The target was an ABM domain-containing protein from Endozoicomonas, and the sequence used may be a single domain of it. Its modelled binding site was a mostly helical surface bordered by loops.

Target sequence: MKELPAFCSIHPYFRVKPERMDSFSQLMTDFVERTQNEEGVIFYGFTCHGNEVLCREAYINAHALLHHLDNVADLLDEASKIAELTRLEIHGSEADITHLREPLAKWQPDFYTFKLGFIH

The binder was a nanobody (VHH), which started as: QVQLVESGGRLVQTGGSLRLSCAASGDLSSIISMGWFRQAPGKEREFVAAIGRRSGLAYYADSVAGRFTISRDNAKNTVALQMNSLKPEDTAIYYCAARKLPGSLDVYDYWGQGTQVTVSS

Computed backbone of the complex, before any changes:
Amino acid sequence: MKELPAFCSIHPYFRVKPERMDSFSQLMTDFVERTQNEEGVIFYGFTCHGNEVLCREAYINAHALLHHLDNVADLLDEASKIAELTRLEIHGSEADITHLREPLAKWQPDFYTFKLGFIH
Amino acid sequence: QVQLVESGGRLVQTGGSLRLSCAASGDLSSIISMGWFRQAPGKEREFVAAIGRRSGLAYYADSVAGRFTISRDNAKNTVALQMNSLKPEDTAIYYCAARKLPGSLDVYDYWGQGTQVTVSS
């Protein structure tokens, strides 16, 4: 068995106002374009179920995750005008999660400590 | 094109408090975050804290978490480090630093000259 993965991930769940899906689609494009050049991003992508949208995203550590949130802060503000953040999950090592508890507290995330698995 | 000037370093007693300030000037349009590093004699420079210019999110080294608080004043283009419960191991030259966009995660582009903090027993 390989060692546990050394990364963290953040999983925002959005419920988009149905009449604003075209606008949100443009924001998703903007998020992707802004994020793809970040040194610390491992993967980043949106998935949709009707007007419910999840971003699947992972970062090499807590610092990279916080950098991303700062990099896209203006886009997050725009998203909040047309979508509700209905759930936020943070997955990672206890060390990474410890760094994230206070700065992310305002969004009331659910924290999941990595227990078992691998990444190739 | 960015200048960083630290102030506030001095001698304080163990258990005491100190506030450092960093003033930024020049073309700040590309600066995404500012932070503090420190270097004790004979040791490598180490990260202390950083704060995002857009988000205001702060990140701290384990050794100072709970004791130090980084804050910003965007109107004055300053960043401050409030240091509480100081210990002798906090003795170091403290450097203000700034990172621009686009840029590397671990590379700060601009540095101040440093301010000495000494914590005595």

All structures and binding effects described here were predicted by computer, and none was measured. Numbering runs sequentially along each chain rather than by an antibody scheme. Every replacement was in the binder, and each candidate was compared with the parent, the best design at that point.

The first candidate carried R99->Y in CDR3. The starting design could not be placed reliably on the target, so R99 had no assignable contacts. Benchmarked against the parent, the variant ranked lower for predicted binding. Its placement was also uncertain, leaving no structural explanation.

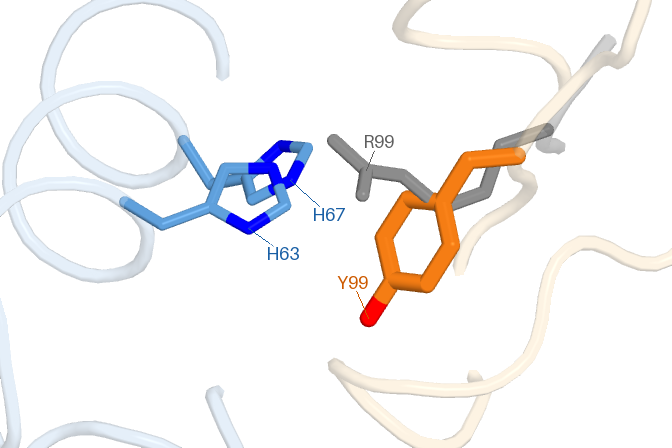
Binder R99->Y with target H63 and H67, showing the old side chain in gray, the new one in orange and target residues in blue. Each close-up shows one of several predicted models, with close polar atoms joined by dashes; the description keeps to bonds found in a majority of the models.

Next came S33->E in CDR1 with S104->K in CDR3, again with no known contacts beforehand. With both made, predicted binding went up, and this became the parent. The binder now had a defined position, with E33 hydrogen-bonding to target H63 and K104 resting against target E39. A carboxylate suits histidine and a lysine suits an acidic neighbour, so either replacement could have helped.

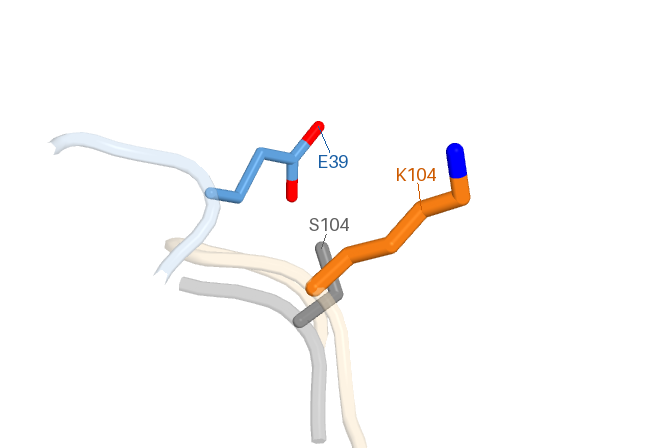
Binder S104->K with target E39.

G103->R and L105->Y both changed CDR3. G103 had grazed target E39, while L105 made a backbone hydrogen bond to it and lay against target I60, H63, A64 and H67. The variant's predicted affinity was roughly maintained, and the parent stayed. Y105 kept that packing and lost the backbone bond, but reached target G40 and hydrogen-bonded to target N61; R103 made only glancing contacts. Gains and losses may have cancelled.

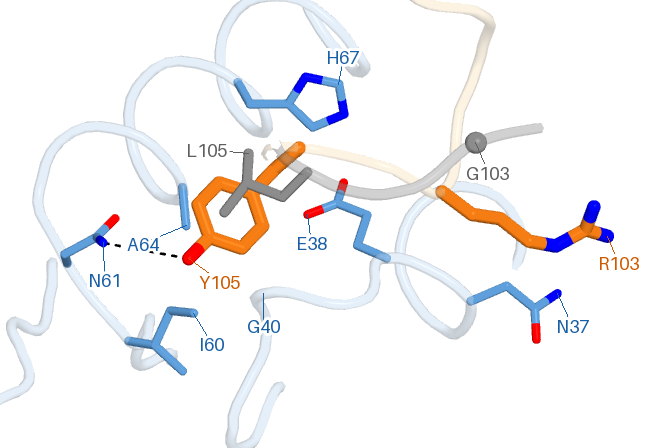
Binder L105->Y and G103->R with target residues including G40, I60, N61 and H67.

Y59->W in CDR2 was paired with L101->I in CDR3. Y59 had sat against target H63, L66 and H99, while L101 brushed target H67 and N71. In silico, the pair lowered affinity. W59 added target A62 to its contacts, and I101 had no lasting partner. The larger ring may have fitted awkwardly, or isoleucine may have disturbed CDR3.

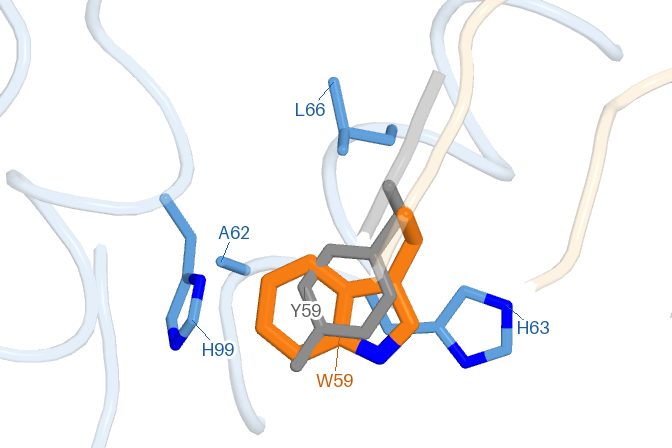
Binder Y59->W with target A62, H63, L66 and H99.

R53->L altered a CDR2 residue whose backbone hydrogen-bonded to target D70. Against the parent, it ranked higher for predicted binding and was carried forward. L53 made the same bond, so the contacts did not explain the gain. An indirect effect on loop shape or charge was possible.

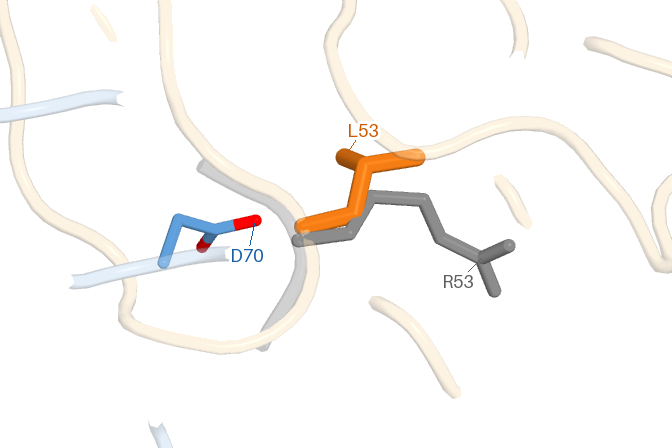
Binder R53->L with target D70.

L53->D came with R54->Y. Both old residues had backbone hydrogen bonds to target D70; R54 also leaned on D70, bonded to the backbone of target N71 and lay near the like-charged target R34. With these replacements, predicted binding dropped sharply. No reliable binding position remained. Aspartate may have repelled target D70, or tyrosine may have failed to replace the arginine's contacts.

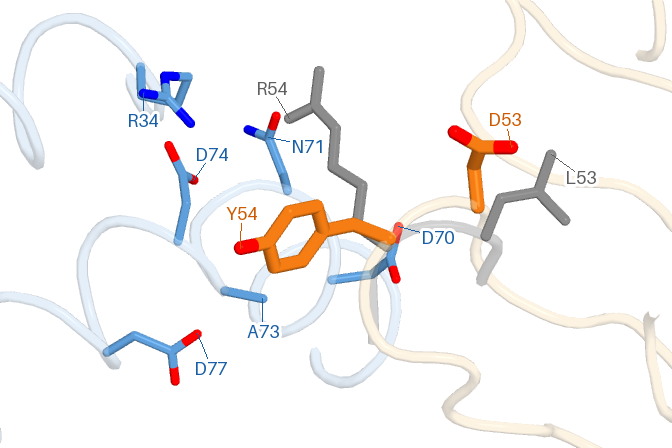
Binder R54->Y and L53->D with target residues including R34, D70, N71 and D74.

Another candidate combined I32->G in CDR1 with L53->S. I32 had rested on target H67 and N71, and L53 had its backbone bond to target D70. Computed affinity was about unchanged, so the parent was kept. S53 preserved the bond, as expected of a main-chain interaction, while G32 only skimmed D70. Binder L105 lost its packing against target H63 and H67, but framework F47 met H63, perhaps compensating.

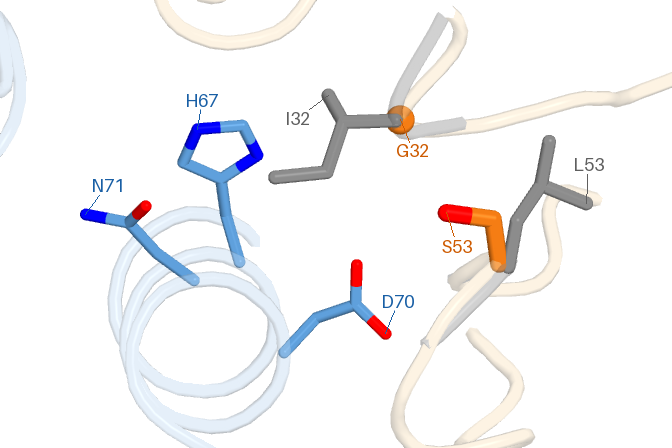
Binder I32->G and L53->S with target H67, D70 and N71.

L57->Y and Y59->L changed two packing residues of CDR2. L57 had nestled against target L66, L69 and P103, and Y59 against target A62, H63, L66 and H99. The pair was predicted to lower affinity greatly. The binder could no longer be placed with confidence, suggesting that this largely nonpolar patch was sensitive to shape at one or both positions.

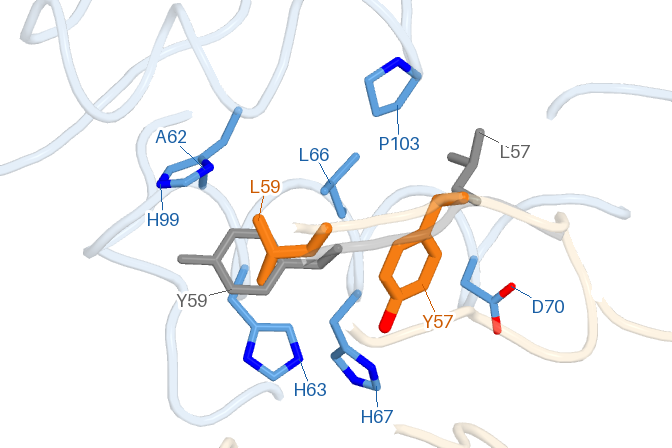
Binder L57->Y and Y59->L with target residues including H63, L66, H99 and P103.

R54->K was tried with K104->S. R54 had engaged target D70 and N71, and K104 had lain against target E39. Compared with the parent, the candidate ranked lower for modelled binding. K54 retained those partners and added a salt bridge to target D74, while S104 scarcely reached E39. That weakened contact could have mattered, but the pair did not separate the two effects.

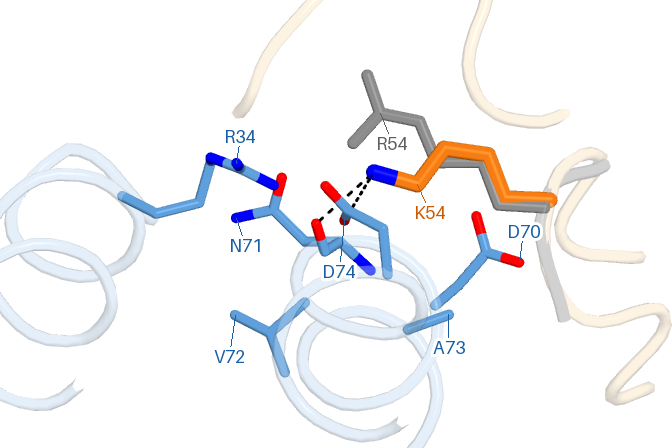
Binder R54->K with target residues including R34, D70, N71 and D74.

L57->V with Y59->L revisited the two side chains that shared target L66. When both were made, predicted binding fell steeply. The model gave no dependable placement. Valine may have been too short for the patch, although Y59->L, common to both double replacements here, was also a suspect.

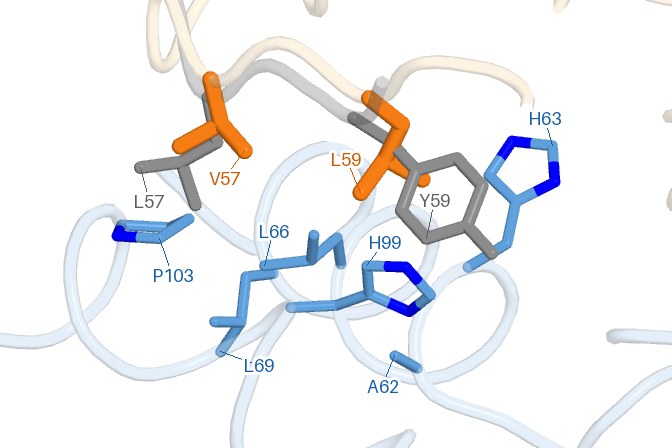
Binder Y59->L and L57->V with target A62, H63, L66, L69, H99 and P103.

Y59->I was combined with L105->I. Y59 had covered target A62, H63, L66 and H99, while L105 touched target H63, A64 and H67 and bonded through its backbone to target E39. The variant's predicted affinity increased, and it became the parent. I59 kept the tyrosine's partners. I105 held the backbone bond but shifted onto target E39, G40 and I60, and binder F47 settled against target H63. Isoleucine, which branches close to the backbone, may have fitted better at either position or both.

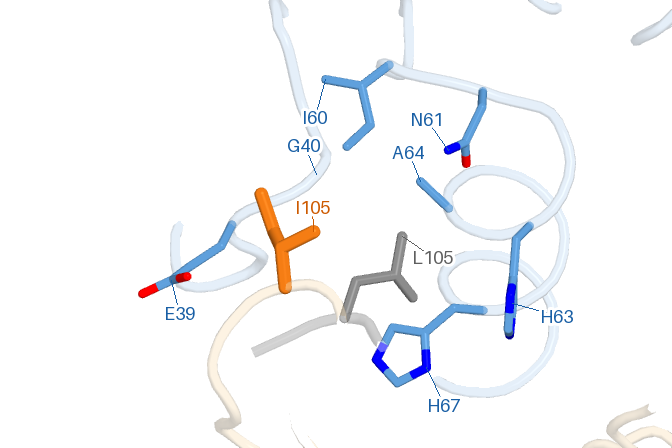
Binder L105->I with target residues including E39, G40, I60 and H63.

G103->K and I105->L followed. G103 had lightly touched target E39, beside the backbone bond and loop packing of I105. In silico, the pair reduced affinity by a wide margin. L105 kept only target I60, and K103 hardly engaged E39 despite its opposite charge. A loosened hold on the target's loops was a plausible cause, though either replacement could have produced it.

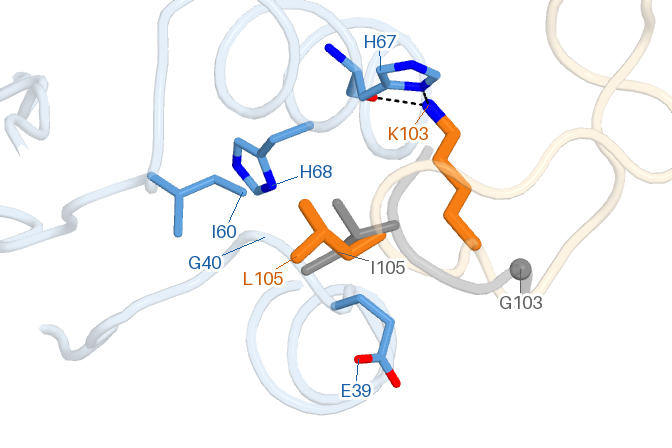
Binder I105->L and G103->K with target residues including E39, G40 and I60.

R54->K was then made alone, at the arginine contacting target D70 and N71. Benchmarked against the parent, it ranked lower for predicted binding. K54 again kept those partners, stayed near target R34 and formed a salt bridge with target D74, so the contacts did not account for the loss. Arginine's broad, flat guanidinium group may have suited the surface better.

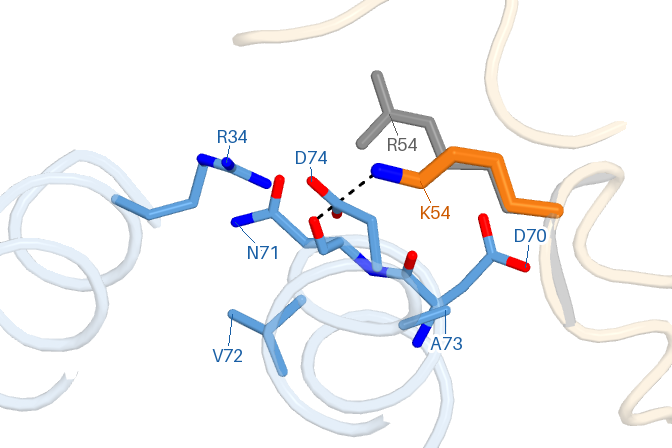
Binder R54->K with target R34 and the stretch from D70 to D74.

G52->N and G56->A gave side chains to two CDR2 glycines that had just brushed target D70. With both in place, expected binding went down heavily. No trustworthy arrangement emerged. Glycine permits tight turns and close approach, and the loop may have needed that at one or both positions.

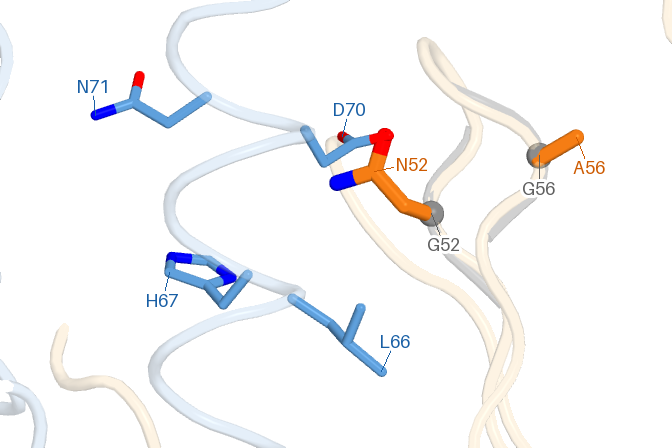
Binder G52->N and G56->A, laid onto the parent's pose, with target L66, H67, D70 and N71.

R99->E reversed the charge of a residue in marginal contact with target H63 and H67. The variant's computed affinity decreased greatly. E99 hydrogen-bonded to H67, and binder D106 to H63, but F47 left H63, and I105 gave up its bond and packing with target E39 while meeting target A64 and H67. The arginine may have mattered chiefly by holding CDR3 in shape.

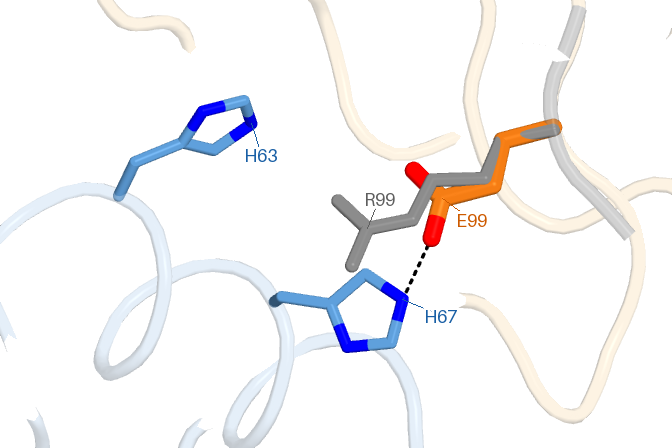
Binder R99->E with target H63 and H67.

L53->A accompanied I105->F. L53 had supplied a backbone bond to target D70, and I105 had fitted against target E39, G40 and I60. The pair was predicted to weaken affinity severely. The binder's position became uncertain. Phenylalanine may have crowded the loops, but earlier candidates had tolerated tyrosine at 105 and serine at 53, so size alone was a poor explanation.

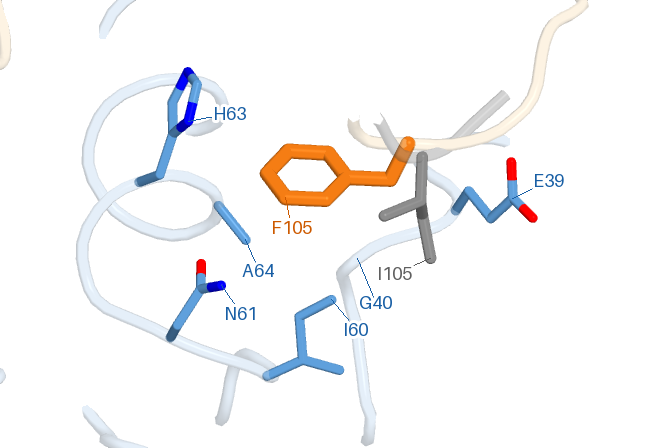
Binder I105->F with target residues including E39, G40 and I60.

P102->Y replaced a CDR3 proline that had grazed target N37. Against the parent, it ranked about equally for predicted binding and was not adopted. Y102 hydrogen-bonded to the backbone of target R34 and lay against target N37 and E38, while binder L101 gained a backbone bond to target H67. Losing proline's rigidity may have offset these additions.

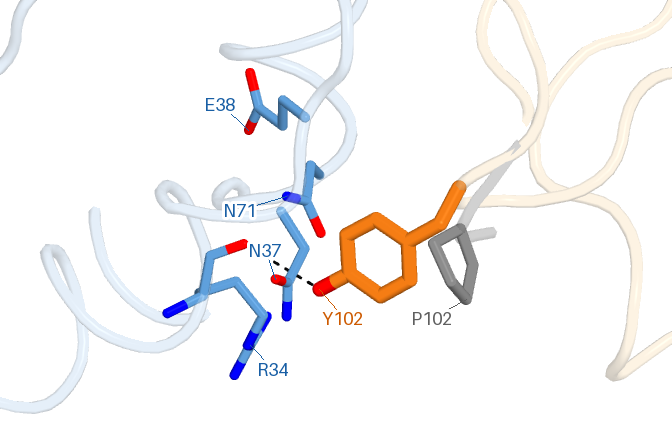
Binder P102->Y with target R34, N37, E38 and N71.

The best design overall carried S33->E, R53->L, Y59->I, S104->K and L105->I. It ranked far above the start for predicted binding, with moderate confidence in its modelled interface.

Final sequence: QVQLVESGGRLVQTGGSLRLSCAASGDLSSIIEMGWFRQAPGKEREFVAAIGLRSGLAIYADSVAGRFTISRDNAKNTVALQMNSLKPEDTAIYYCAARKLPGKIDVYDYWGQGTQVTVSS

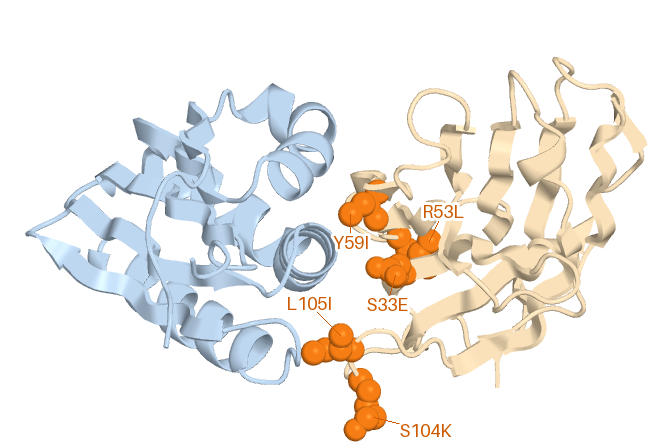
The whole final complex, with the target pale blue, the binder pale orange and side chains that differ from the start as orange spheres.

The predictions favored a binder that held three areas of this target. Around target D70 and N71, binder residues 53 to 55 supplied hydrogen bonds, largely through their backbone. Leucine was preferred to arginine at 53, and arginine to lysine at 54, each shown by a single replacement.

On the helical patch around target H63, L66 and H99, the favored binder packed with aliphatic L57 and I59 and aromatic F47. Its E33 hydrogen-bonded to target H63, and its framework Y60 and D62 to target H99. At target E39, G40 and I60, it used the branched, nonpolar I105, with basic K104 alongside. The choices at 33, 59, 104 and 105 arrived in pairs, so their individual worth remained uncertain.

The predictions argued against tyrosine or glutamate in place of binder R99, against replacing G52 and G56 together, and against changing L57 alongside Y59->L. They also strongly disfavored L53->D with R54->Y, and both pairs that removed I105. Extra contacts alone did not ensure better predicted binding, and residues that scarcely met the target could still be worth keeping.